Fitting a nanobody to an OmpA-like domain

An exposed strand edge offers backbone hydrogen bonds, but a partner must also suit the charged, aliphatic and aromatic side chains around it. That is the problem posed by this site on an OmpA-like domain-containing protein from Burkholderiales. All structures and effects on binding described here are computed, not measured.

Target sequence: MIVVEGHADRLGSTAYNQTLSLQRADAVKAYLVTSGGFDPAKVTTAGKGETAPTTKPEDCQASLHQAALRLCLQPDRRVDVEVNGTR

Starting nanobody: QVQLQESGGGSVQAGGSLRLSCVASGSFSSINAIDWYRQAPGKQRELVAGITSGGRTNYGDFVKGRFTISRDNAKNTVYLQMDSLKPEDTAVYYCAAYLRRSSNSLTVYWGHGTQVTVSS

Predicted structure:
């Protein structure tokens, strides 16, 4: 079983980020299936929007210039993939 | 930690060429693969091309030999050479870097995207 969880940084609306995070997850699933040979029935996708960041608020403060803030938040623009056994 | 910056997008006439670059900062040598995706308005994000750390490449079916992915480890850069461009290639192009976290997990980081517009 493969769990594919999409994420977004906190810039943008909650609705936009939910959609974006799922789109990212779905793109990764498609890659795993077509290029990795995984069974699509064993790959699940979810979008978490901006609700599960890996960056800390104190490190990426709103006082940064916009470009610097966007670079600081890069680690949150991600998809996490966990591979569990088939049993 | 990996940061990704796409560049090389722009406007070109049909039949023309563009070369996209994805510059990775941080630990580029830990990246298992870098892929290019594209997304046109109203469409799902689709794989264009990918390259692994060992140099193996793959391409989406629509590419049909028109695009070439390559990497330059000295510059921490992956290139997408796009030739024979068609209006249907118009989209935002994103690079995505795949980093293994453990034997059973990986994380995919995404760039911001670069716009490619192909006019007739």
């Amino acid at each position: 079983m493969i769990v594919v969880e999409g994420h977004a940084d906190r810039l943008g609306s909650t609705a936009y980020n939910q959609t974006l995070s799922l789109q990212r997850a779905d793109a990764v699933k498609a890659y795993l299936v077509t290029s990795g040979g995984f069974d699509p029935a064993k790959v699940t996708t979810a979008g978490k929007g901006e609700t599960a960041p890996t960056t800390k608020p104190e490190d990426c403060q709103a006082s940064l210039h916009q470009a610097a803030l966007r670079l600081c938040l890069q680690p949150d623009r991600r998809v996490d993939v966990e591979v569990n056994g088939t049993r | 930690q990996v940061q990704l910056q796409e560049s090389g997008g722009g406007s070109v006439q049909a039949g023309g060429s563009l070369r996209l670059s994805c510059v990775a900062s941080g630990s580029f040598s830990s990246i298992n693969a870098i892929d290019w995706y594209r997304q046109a308005p109203g469409k799902q994000r689709e794989l264009v091309a990918g390259i692994t750390s060992g140099g193996r490449t793959n391409y989406g079916d629509f590419v049909k030999g028109r695009f070439t992915i390559s990497r330059d480890n000295a510059k921490n850069t992956v290139y997408l050479q796009m030739d024979s461009l068609k209006p249907e290639d118009t989209a935002v192009y994103y690079c995505a870097a795949y980093l293994r976290r453990s034997s059973n997990s990986l994380t995919v980081y995404w760039g911001h995207g670069t716009q490619v517009t192909v006019s007739s």

Numbering is sequential along each chain and follows no antibody scheme. At the start, binder residues N104, L106 and V108 in CDR3, followed by framework W110, pair backbone to backbone with target V83, V81, V79 and R77. Other binder residues rest against the neighboring helices.

Binder S105, in CDR3, only grazes target V81 and E82. What does S105R do?

Result: The change is predicted to stabilize the complex and is carried forward. Arginine lies against target E82 and forms a salt bridge with it, while binder N104 gains a hydrogen bond to the backbone of target V83. A long, positive side chain probably suits an acid that serine can hardly reach.

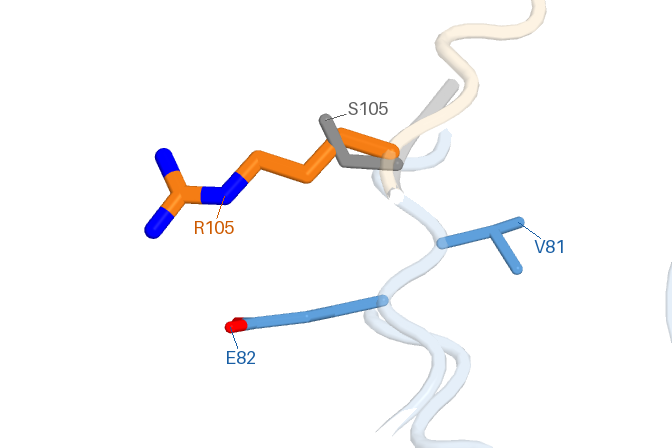
S105R beside target V81 and E82, with the old side chain gray, the new one orange and target residues blue. Here and below, any dashes link polar atoms that lie close in one sampled model; the description keeps to bonds found in a majority of the models.

Binder R105 now pairs with target E82. How does R105K compare?

Result: It is predicted to be neutral, so arginine stays. Lysine still rests on target E82 but makes no salt bridge, suggesting that a nearby positive charge is enough.

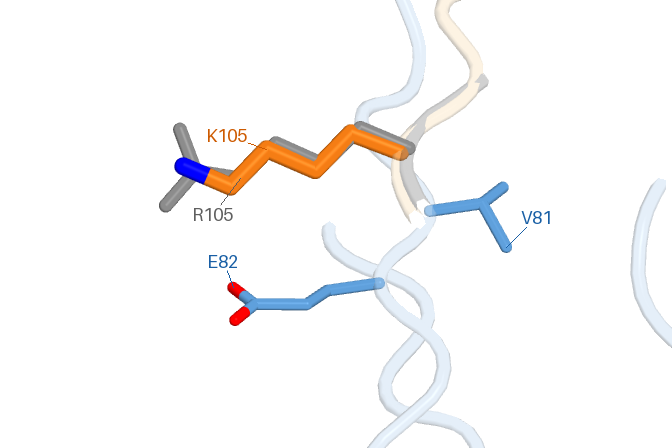
R105K with target V81 and E82.

What if R105Y puts an aromatic ring in place of that partner of target E82?

Result: The variant underperforms in silico. Tyrosine spreads across target D80, V81 and E82, but the salt bridge goes, as do some contacts of binder N104 with target V83 and binder Q3 with target Q74. Broader packing apparently cannot replace the charge.

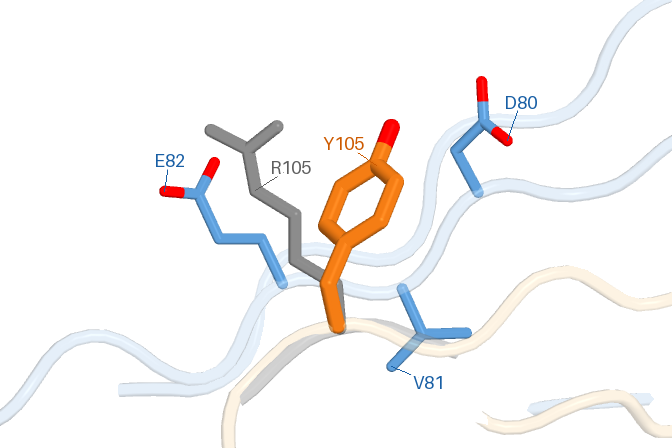
R105Y with target D80, V81 and E82.

Binder A33, in CDR1, has no lasting contact with the target. What comes of A33E?

Result: This change is expected to help, and it joins S105R in the best design so far. Glutamate leans on target Y31, a helix residue, and hydrogen-bonds to it, while binder Q5 picks up target L71. The longer side chain probably brings an acceptor within reach of the tyrosine hydroxyl.

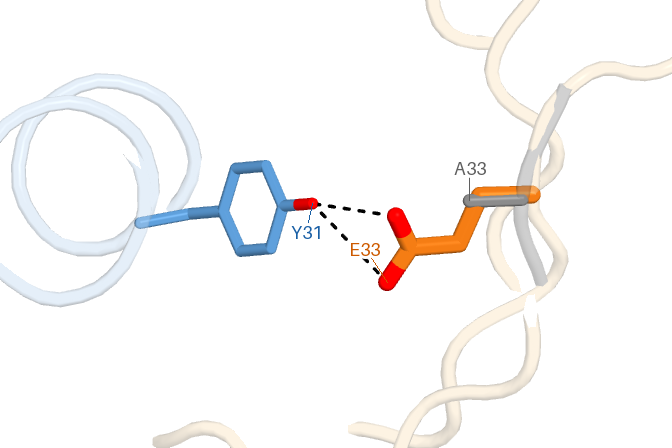
A33E with target Y31.

With E33 in the binder, R105 still forms its salt bridge to target E82. What happens on reverting it with R105S?

Result: The variant comes out far behind in the prediction, with no reliable binding arrangement. Losing the positive charge is a plausible cause, although the size of the drop is unexplained, since the starting design also has serine here.

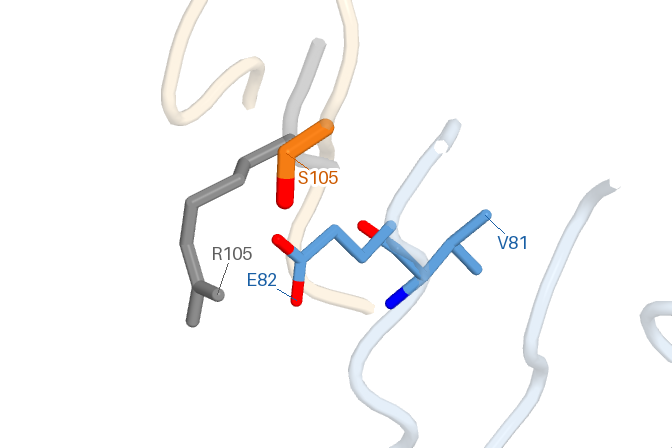
R105S laid onto the earlier design's pose, with target V81 and E82.

How does R105T fare, trading the same salt bridge to target E82 for a short, branched side chain?

Result: It is predicted to be strongly deleterious. Threonine hydrogen-bonds to target Q74 instead, and packing against target L71, Q74 and V83 is lost elsewhere. The switch of partner suggests that a positive residue here helps hold the loop in place.

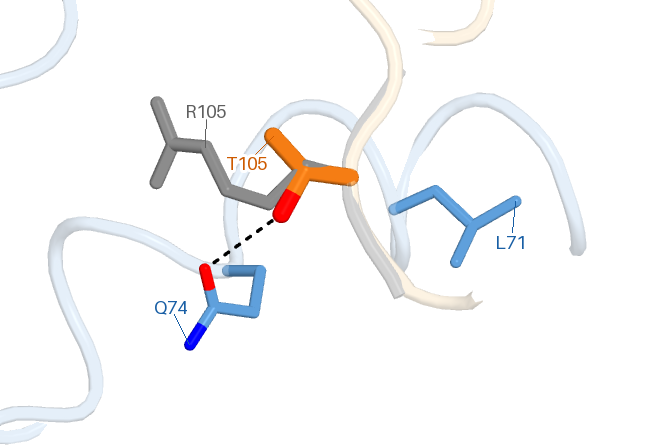
R105T with target L71 and Q74, the old binder laid onto the new pose.

Binder N104 pairs with the backbone of target V83, hydrogen-bonds to it further and nestles against that residue. What does N104D do?

Result: It is predicted to destabilize the complex greatly. The binder sits differently, with aspartate only brushing target L71, Q74 and R77. Aspartate lacks the amide's hydrogen-bond donor, and its charge may be repelled by target E82.

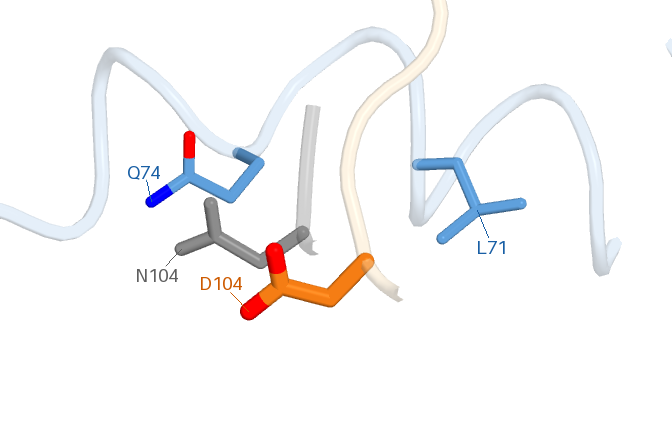
N104D with target L71 and Q74, the old binder laid onto the new pose.

Binder L106 lies against target V81 and pairs with its backbone. What follows from L106P?

Result: The change is expected to hurt badly, and no dependable pose emerges. Proline has no backbone amide hydrogen and fits strands poorly, so it probably disrupts the pairing.

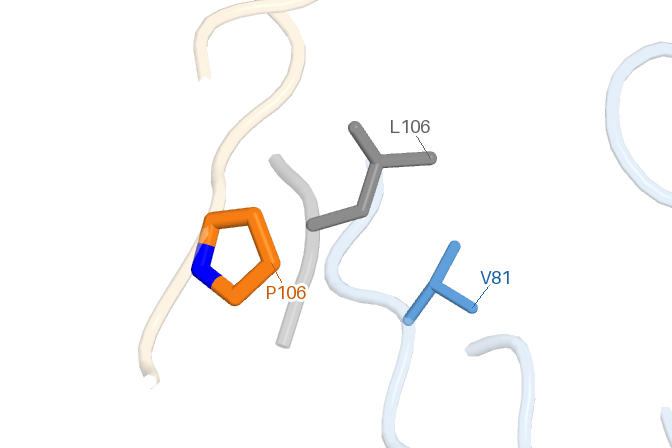
L106P laid onto the earlier design's pose, with target V81.

Binder V108 touches target V28 and pairs with V79, while binder Y109 covers target P75 and R78. What about V108L+Y109L?

Result: The pair underperforms by a wide margin in silico. Binder L108 keeps the backbone bond but loses target V28, and L109 retains only target P75. Binder W110 also leaves target A27, and new contacts with target L71 and Y31 apparently do not compensate. This variant alone cannot separate the changes.

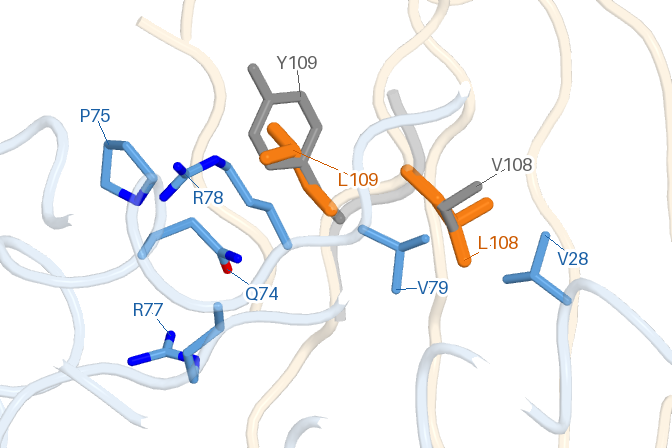
V108L+Y109L with target V28, P75, R78 and V79.

What does V108L do by itself, at the position that meets target V28 and V79?

Result: It too falls far behind in the prediction. The backbone bond survives, but the contact with target V28 and that of binder W110 with target A27 vanish again, despite gains at target Y31 and R70. Leucine seems to fit poorly between strand and helix, where the compact, strand-favoring valine sits well.

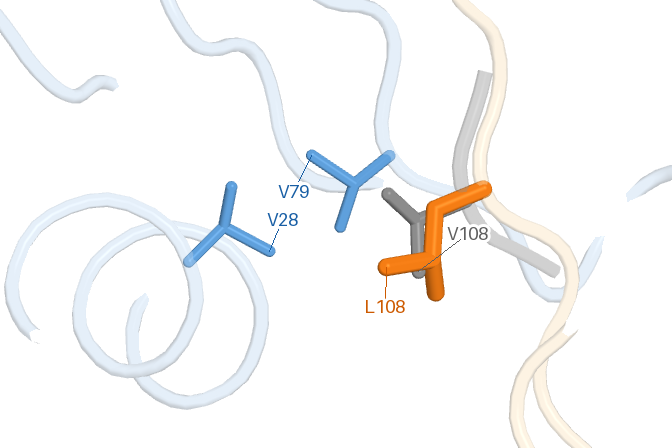
V108L with target V28 and V79.

Binder N104 holds target V83 through hydrogen bonds and packing. What is the effect of N104H?

Result: The prediction is essentially unchanged, and asparagine stays. Histidine keeps only the backbone pairing with target V83, so asparagine's additional contacts appear dispensable.

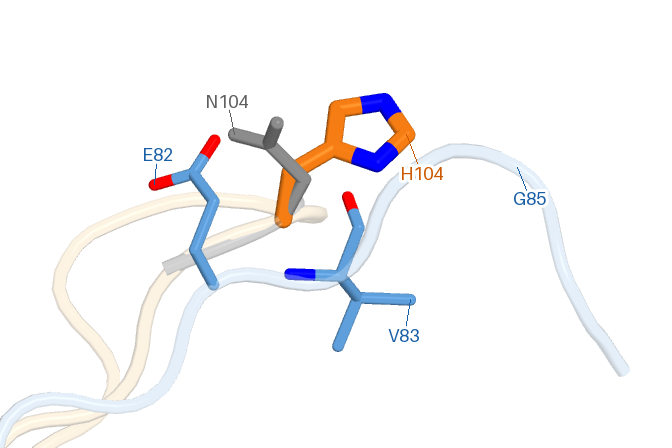
N104H with target E82, V83 and G85.

Binder D35, in CDR1, scarcely reaches target Y31, and binder Y109 rests on target P75 and R78. How does D35P+Y109I do?

Result: The combination is predicted to be deleterious. Proline meets target Y31, while isoleucine gives up target P75 and R78 for Q74. Several framework contacts shift, including a new hydrogen bond from binder Q39 to target Q23. Losing the broad tyrosine ring may matter, but proline could also be responsible.

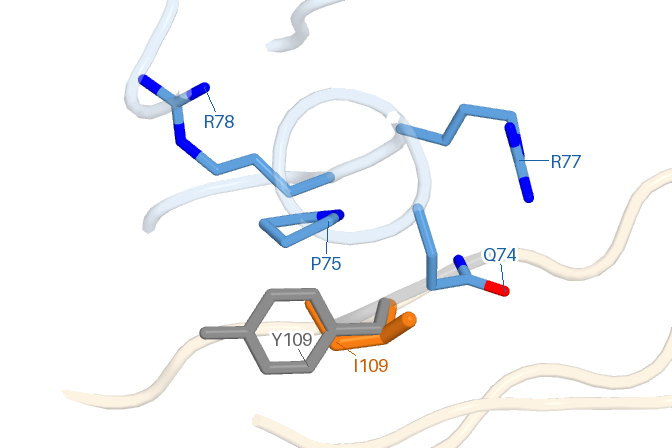
Y109I with target Q74, P75, R77 and R78.

What if N104Q lengthens the binder amide that sits against target V83?

Result: The variant draws level in silico and is not adopted. Glutamine preserves the backbone pairing with target V83 and reaches target T86. As with histidine, an uncharged polar side chain seems acceptable while that pairing holds.

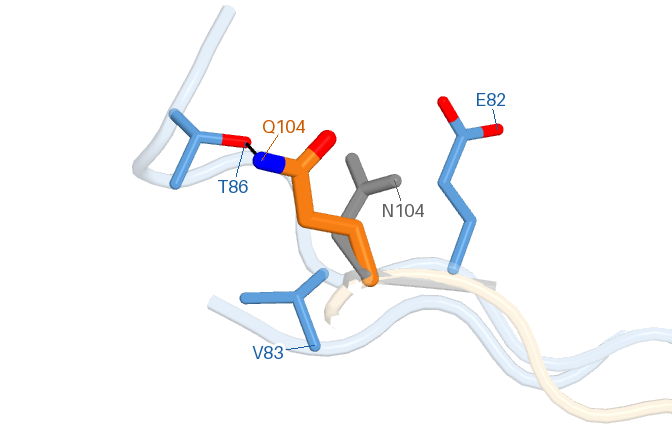
N104Q with target E82, V83 and T86.

Binder Y98, in CDR3, contacts target Y31, and binder L106 both touches and pairs with target V81. What does Y98F+L106K bring?

Result: A large destabilization is predicted, and the binder cannot be placed with confidence. Putting a charge against the nonpolar target V81 is a likely cause, though the lysine is not tested alone.

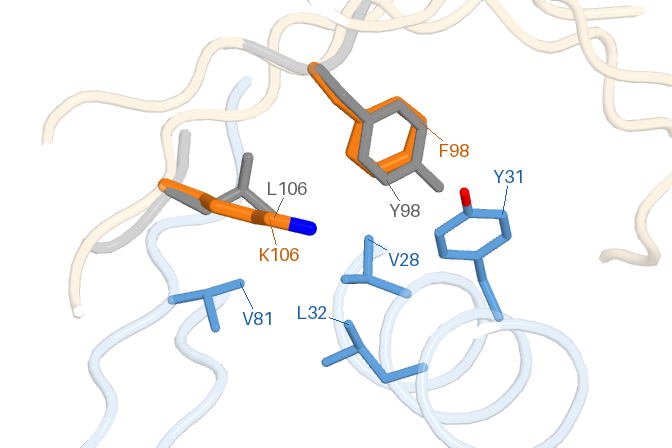
Y98F+L106K laid onto the earlier design's pose, with target V28, Y31, L32 and V81.

Binder E33 hydrogen-bonds to target Y31, as binder N104 does to target V83. How does E33D+N104L fare?

Result: Together they are expected to hurt severely. Aspartate hardly reaches target Y31, while leucine keeps the pairing and packing with target V83 but loses the additional hydrogen bond. The shorter acid may be to blame, but a cost from leucine cannot be excluded.

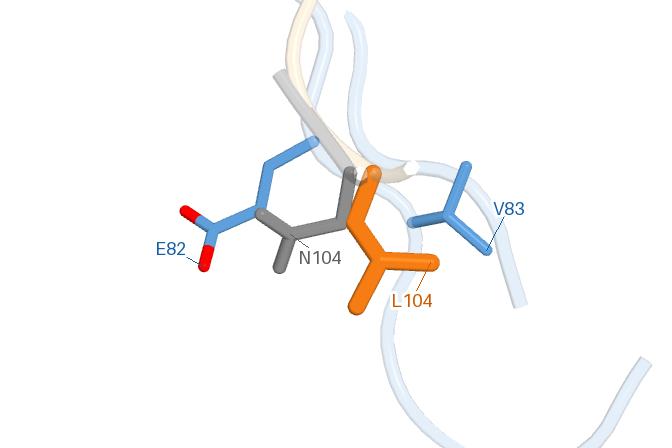
N104L with target E82 and V83.

What happens when L106W enlarges the binder side chain lying on target V81?

Result: The variant greatly underperforms in silico, yielding no trustworthy pose. Tryptophan is probably too bulky, which suggests that size matters here as well as hydrophobicity.

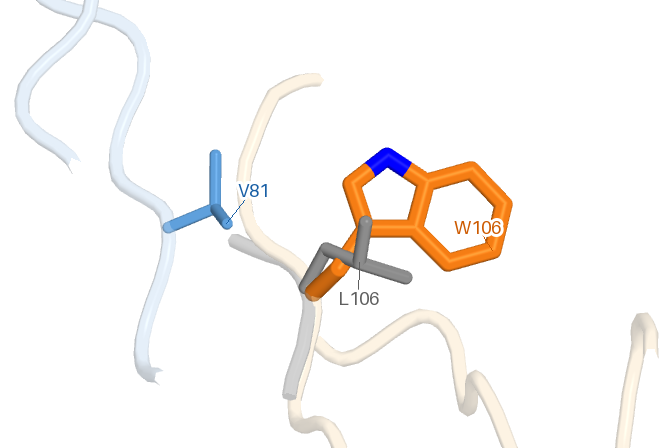
L106W laid onto the earlier design's pose, with target V81.

Binder D35 skims target Y31, and binder Y98 presses against it. What comes of D35N+Y98L?

Result: The variant comes out ahead in the prediction, and both changes are kept. Asparagine still only skims target Y31, leucine takes over the packing, and binder Q5 loses target L71. These contacts do not explain the gain. Removing a charge near binder E33 or easing crowding might contribute, but neither change can be credited alone.

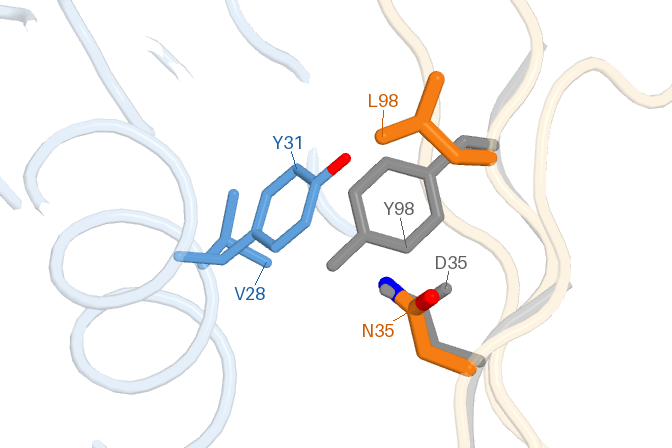
D35N+Y98L with target V28 and Y31.

The best design overall carries A33E+D35N+Y98L+S105R. It comes out far ahead of the start in the prediction, with a confidently modelled interface.

Final nanobody: QVQLQESGGGSVQAGGSLRLSCVASGSFSSINEINWYRQAPGKQRELVAGITSGGRTNYGDFVKGRFTISRDNAKNTVYLQMDSLKPEDTAVYYCAALLRRSSNRLTVYWGHGTQVTVSS

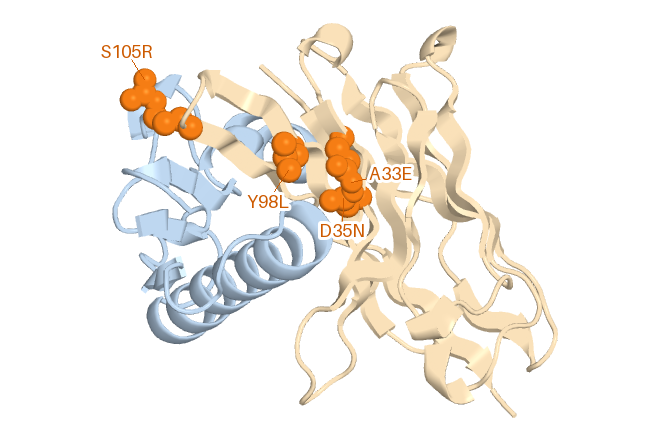
The whole final complex, with the target pale blue, the binder pale orange and side chains that differ from the start as orange spheres.

What, then, does this target want from a binder? The predictions favor a strand paired with the target's edge through binder positions 104, 106, 108 and 110. Position 104 accepts asparagine, histidine or glutamine, while 106 and 108 do best with closely fitting aliphatic residues, leucine and valine respectively. Position 105 favors arginine or lysine beside target E82. A fixed salt bridge seems optional, since the final model shows only packing there.

Binder T107 on target D80 and R78, and W110 between helix and strand, persist but are never varied. Binder Y109 covers target P75 and R78 and seems worth keeping, though it is replaced only alongside other changes. Around target Y31, the predictions favor glutamate at binder position 33, with asparagine at 35 and leucine at 98 taken together. They disfavor aspartate at 104, the uncharged residues tried at 105, proline, tryptophan and probably lysine at 106, and leucine at 108.